# A minibinder against a Clostridia 5'-deoxynucleotidase

The starting design is a 70-residue helical minibinder that rests against a mostly helical patch of a 5'-deoxynucleotidase from Clostridia. All structures and effects here come from a prediction model, so real binding may differ.

Target sequence: MHSDKNTAEREGREATNFFAMLHRMRYINRWSLMKNTETENIMEHSYEVAVIAHALALIRCEYFSKDRLCPDPDKVAVMALYHDLPEIMTGDMPTPVKYATKEMRESYGVVEHEAAVKLLAMLPESLQGYYKSLILPDSTDKEIFEINRLVKAADRFGAYIKCLDELKSGNKEFKNAMLGVRIRLEQMDMPEIEWFMENVIPAYSKTLDELDGSVPE

Starting binder: SERKAIRELLAKLLYLKKNDFAAYKKAKKDYEESKKDEGDEIIDAIFEFIGDDPDDIDEEDEEFISRVLR

The binder's helix 1 faces the target's R182, E186, D189 and E194. Helix 3 covers target residues L179 and I183, and helix 4 lies over R184 and Q187. Each mutant is compared with the parent sequence, the best design up to that point. Mutated positions are always the binder's.

## 1. A to I at position 45

A45, in helix 3, rests on the target's L179. The mutation is predicted to be harmless. I45 also reaches target I183, while binder E60 loses contact with target Q187. A medium hydrophobic side chain seems to fit without advantage, and the parent stays.

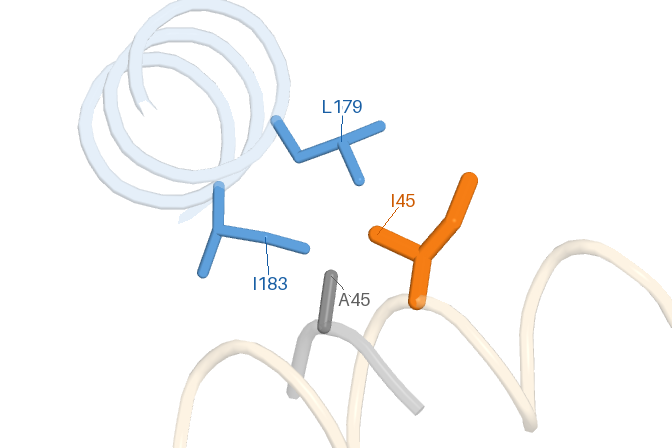
A to I at position 45 beside L179 and I183, with the old side chain gray, the new one orange and target residues blue. Each close-up shows one of several predicted models, with close polar atoms joined by dashes; the description keeps to bonds found in a majority of the models.

## 2. R to Y at position 67

R67, in helix 4, forms a salt bridge with the target's D189 and hydrogen-bonds to the backbone of Q187 and M188, though it lies near the like-charged R149. Tyrosine is expected to hurt and is not kept. Its placement is too uncertain to describe, but losing the charge facing D189 may be the cause.

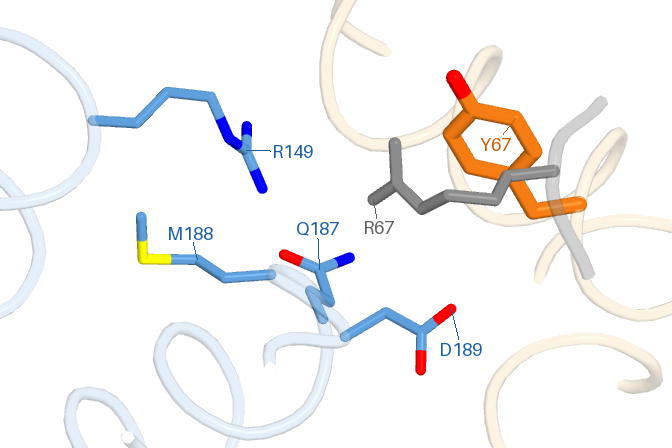
Y replaces R at position 67 near target R149, Q187, M188 and D189.

## 3. R to F at position 67

The same arginine, paired with the target's D189, now becomes phenylalanine. This is predicted to be harmful, so R67 remains. Again the model gives no reliable arrangement. Neither ring carries a charge, which suggests this polar spot suits a cation better.

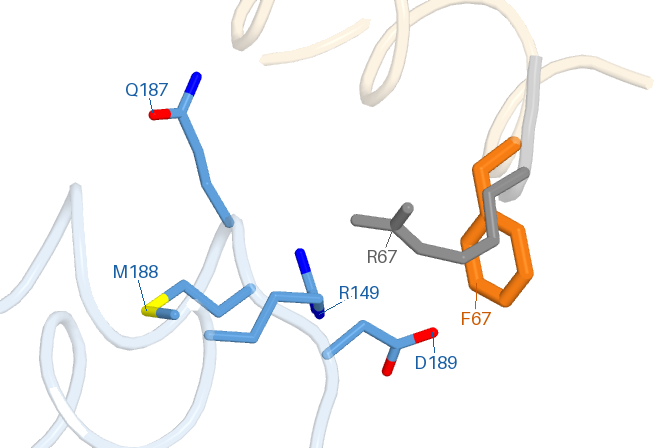
F replaces R at position 67 near target R149, Q187, M188 and D189.

## 4. F to W at position 64

F64, in helix 4, lies against the target's Q187. Tryptophan is predicted to destabilize the complex and is dropped. Its position cannot be modelled with confidence, so crowding by the larger ring is only a guess.

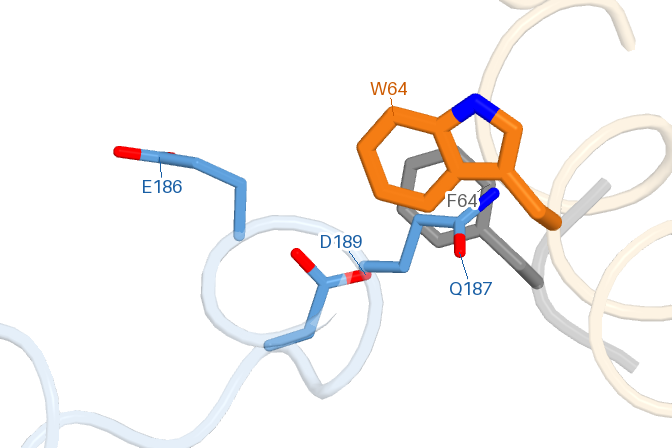
W replaces F at position 64 near target E186, Q187 and D189.

## 5. D to E at position 58

D58 sits in a loop and forms a salt bridge with the target's R184. The longer acid is expected neither to help nor to hurt, and the parent is unchanged. E58 keeps the bridge, probably because the loop accommodates either length. Elsewhere, binder R3 gains contact with target E198.

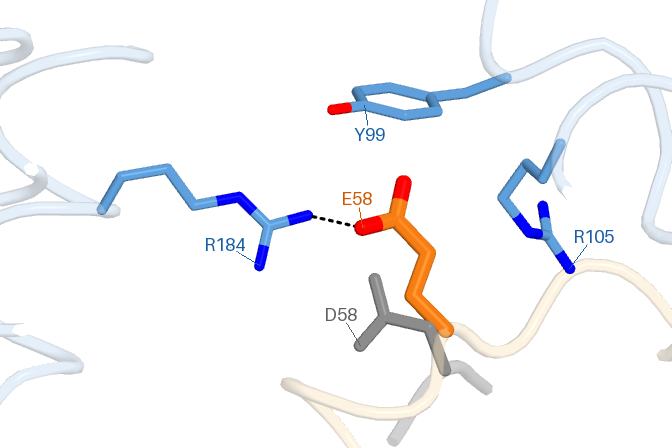
E replaces D at position 58, with target Y99, R105 and R184.

## 6. R to K at position 7

R7, in helix 1, lies against the target's E186 and D189 and forms salt bridges with them and with E194. Lysine is predicted to be harmless but is not adopted. K7 still touches E186 and pairs with D189 and E194, so either cation appears to serve this acidic cluster.

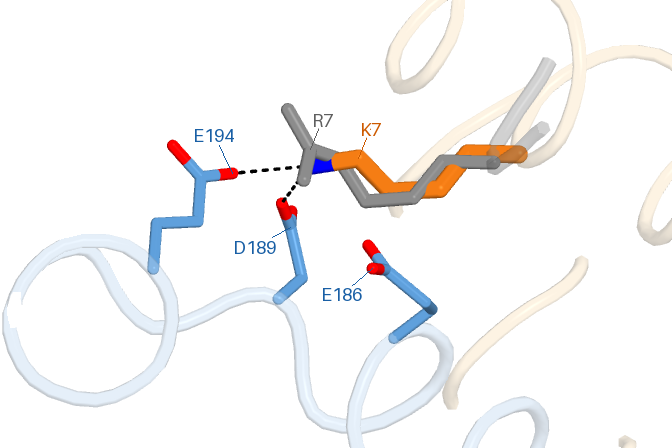
K replaces R at position 7 beside target E186, D189 and E194.

## 7. I to V at position 50

I50, in helix 3, has no consistent contact with the target. Valine is predicted to be helpful, and this mutant becomes the parent sequence. V50 makes no lasting contact either, so the interface does not explain the gain. A change in the binder's own packing is one possibility.

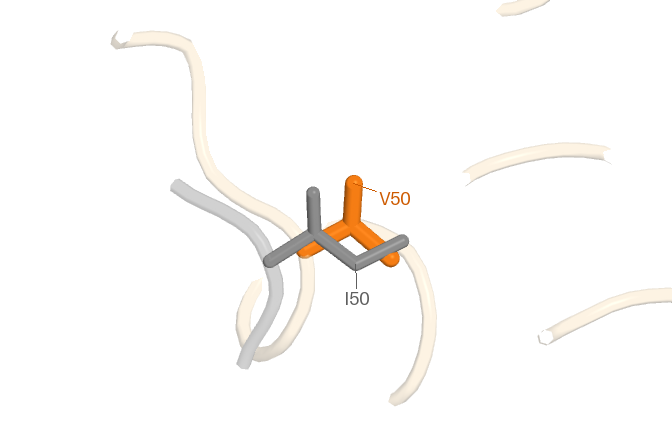
V replaces I at position 50, with no target residue close enough to draw.

## 8. R to S at position 3

R3, in helix 1, touches the target's E186, E194 and M197 and forms salt bridges with E186 and E198. It also lies close to the positive R182. Serine is predicted to stabilize the complex greatly, and the mutation joins V50 in the parent sequence.

S3 hydrogen-bonds to target R182 and E186 and nestles against E194. Binder S1 gains a hydrogen bond to E194, and binder I6 settles onto R182. A small, neutral side chain probably relieves the repulsion and lets the helix sit more snugly, outweighing the lost salt bridges.

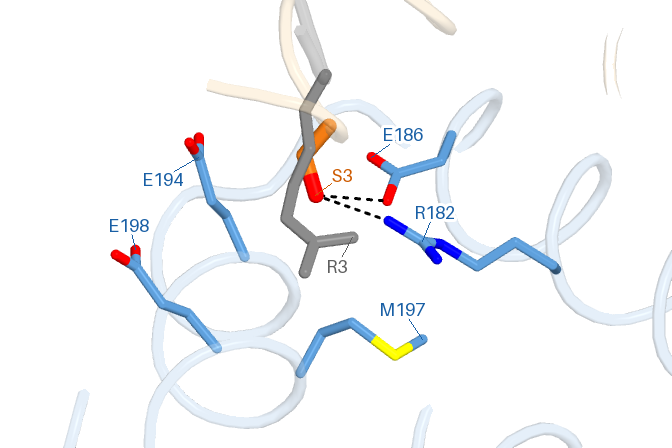
S replaces R at position 3 among target R182, E186, E194, M197 and E198.

## 9. E to Q at position 2

E2, in helix 1, forms a salt bridge with the target's R182. Removing its charge is predicted to be harmless, and the parent stands. Q2 only grazes R182, while binder R67 gains a hydrogen bond to the backbone of target M188. The bridge seems to contribute little.

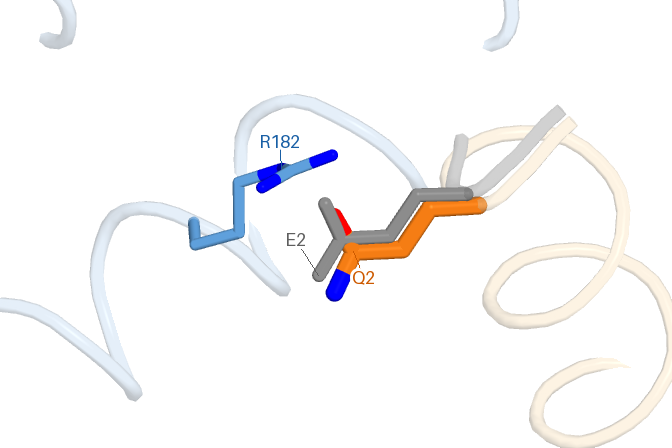
Q replaces E at position 2 next to target R182.

## 10. A to W at position 45

A45 still rests on the target's L179. Tryptophan is expected to hurt badly and is discarded. W45 spreads across target N176, L179, G180 and I183, but binder I6 leaves R182 and binder I42 leaves I183. Since isoleucine was tolerated, the bulkier ring probably props the surfaces apart despite its added contacts.

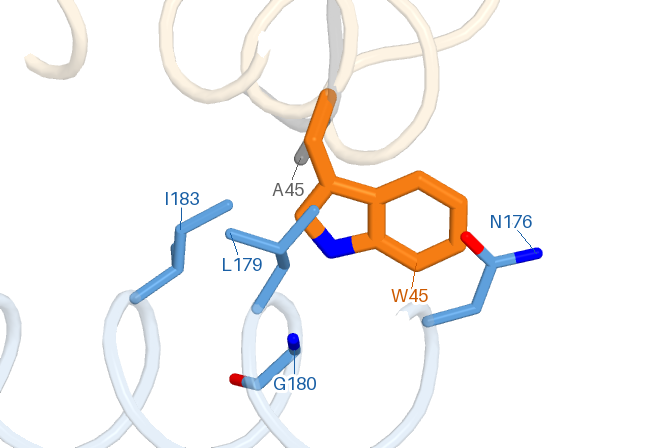
W replaces A at position 45 against target N176, L179, G180 and I183.

## 11. L to K at position 10

L10, in helix 1, sits against the target's I183 and Q187. Lysine is predicted to be very harmful, so leucine stays.

K10 keeps those neighbours and hydrogen-bonds to Q187, but brings its charge near target R184. Binder F49 and E60 gain contacts with G180 and R184, respectively, while S3 and I6 lose R182 and R7 loses its bridge to E194. A cation between a hydrophobic residue and an arginine likely unseats helix 1.

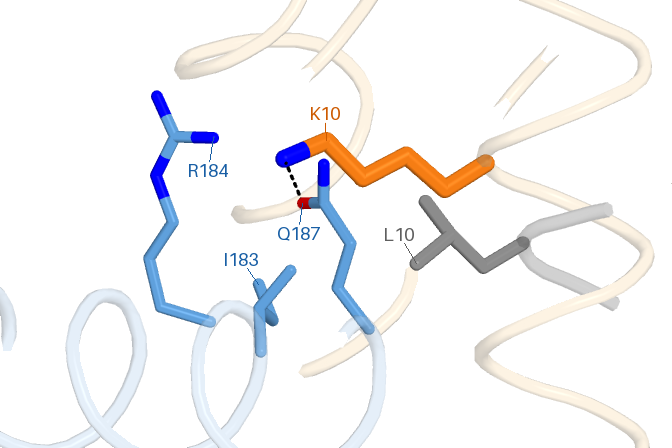
K replaces L at position 10 beside target I183, R184 and Q187.

## 12. E to R at position 60

E60, in helix 4, touches the target's Q187, but its initial salt bridges to R156 and R184 are absent in the current parent. Reversing the charge is predicted to be harmless and is not carried forward. R60 makes no persistent target contact, suggesting that this position is peripheral.

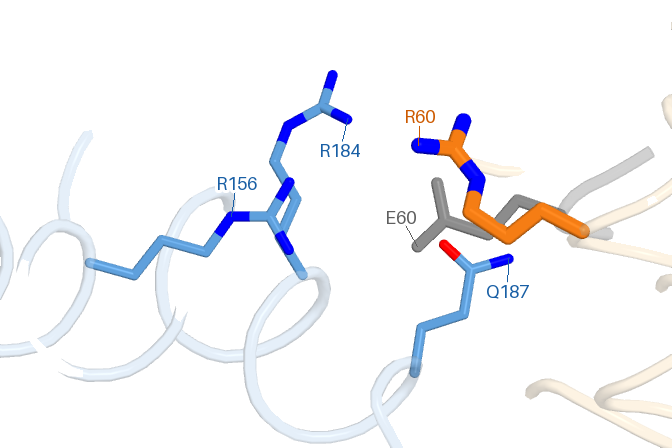
R replaces E at position 60 near target R156, R184 and Q187.

## 13. E to M at position 2

E2, the salt-bridge partner of the target's R182, now becomes methionine. No appreciable change is expected, and the parent is retained. Like glutamine, M2 hardly meets R182, a further sign that this bridge is dispensable.

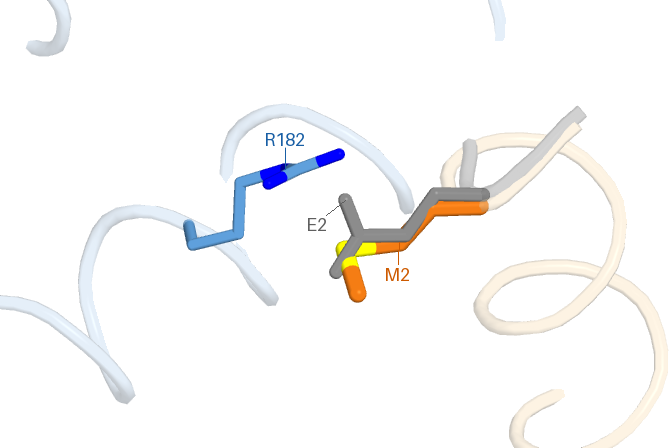
M replaces E at position 2 next to target R182.

## 14. F to E at position 64

In the current parent, F64 lies against the target's Q187 and D189. Glutamate is predicted to destabilize the complex severely and is rejected. E64 only brushes Q187, likely giving up the ring's packing while bringing an acid toward D189. With tryptophan also unfavorable, both size and chemistry seem to matter.

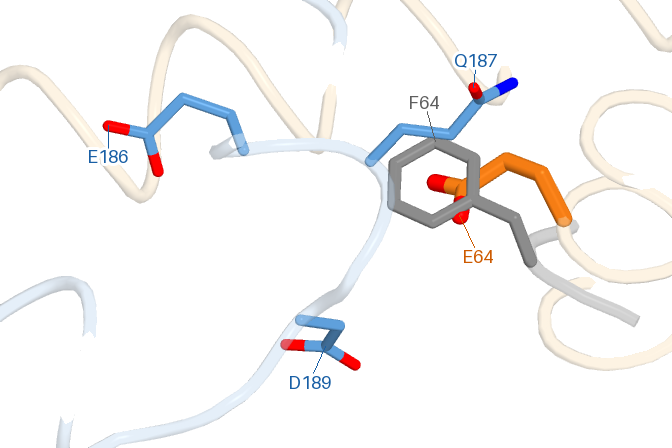
E replaces F at position 64 near target E186, Q187 and D189.

## 15. R to Q at position 7

R7 still pairs with the target's E186, D189 and E194. Glutamine is expected to hurt and is not kept. Q7 touches E186 and hydrogen-bonds to its backbone and to D189, but the salt bridges vanish, and binder S3 and I6 lose R182. Because lysine was tolerated, positive charge is probably what counts.

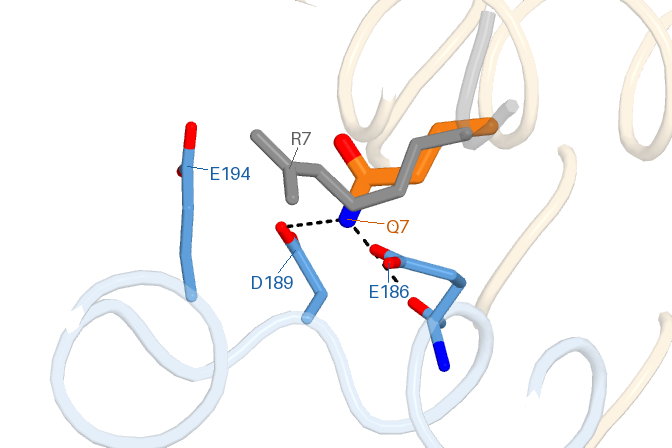
Q replaces R at position 7 beside target E186, D189 and E194.

## What the predictions favor

The best design is mutant 8, carrying I to V at position 50 and R to S at position 3. Its interface is modelled with confidence, and it is predicted to be far better than the start.

Final binder: SESKAIRELLAKLLYLKKNDFAAYKKAKKDYEESKKDEGDEIIDAIFEFVGDDPDDIDEEDEEFISRVLR

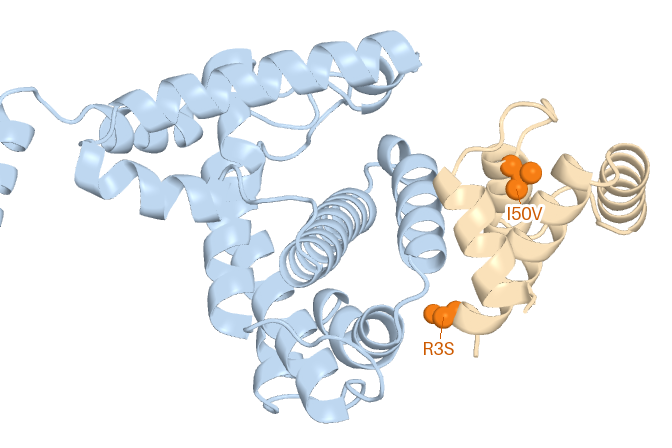
The final complex, with the target pale blue, the binder pale orange and the changed side chains as orange spheres.

The predictions favor positive charge at binder position 7, facing the target's E186, D189 and E194, and at position 67, facing D189. Position 3 does better with a small, neutral hydrogen-bonding residue beside target R182. Leucine at 10 and phenylalanine at 64 suit the surface around target I183 and Q187, while position 45 accepts a small or medium hydrophobic residue over L179. Binder I42, I46 and F49 also cover I183, though none was varied. Positions 2 and 60 appear tolerant, 58 takes either acid, and valine is favored at 50, away from the interface.

The changes predicted to be harmful, and so to avoid, are tryptophan at 45 or 64, lysine at 10, glutamate at 64, uncharged replacements at 7 or 67, and a return to arginine at 3.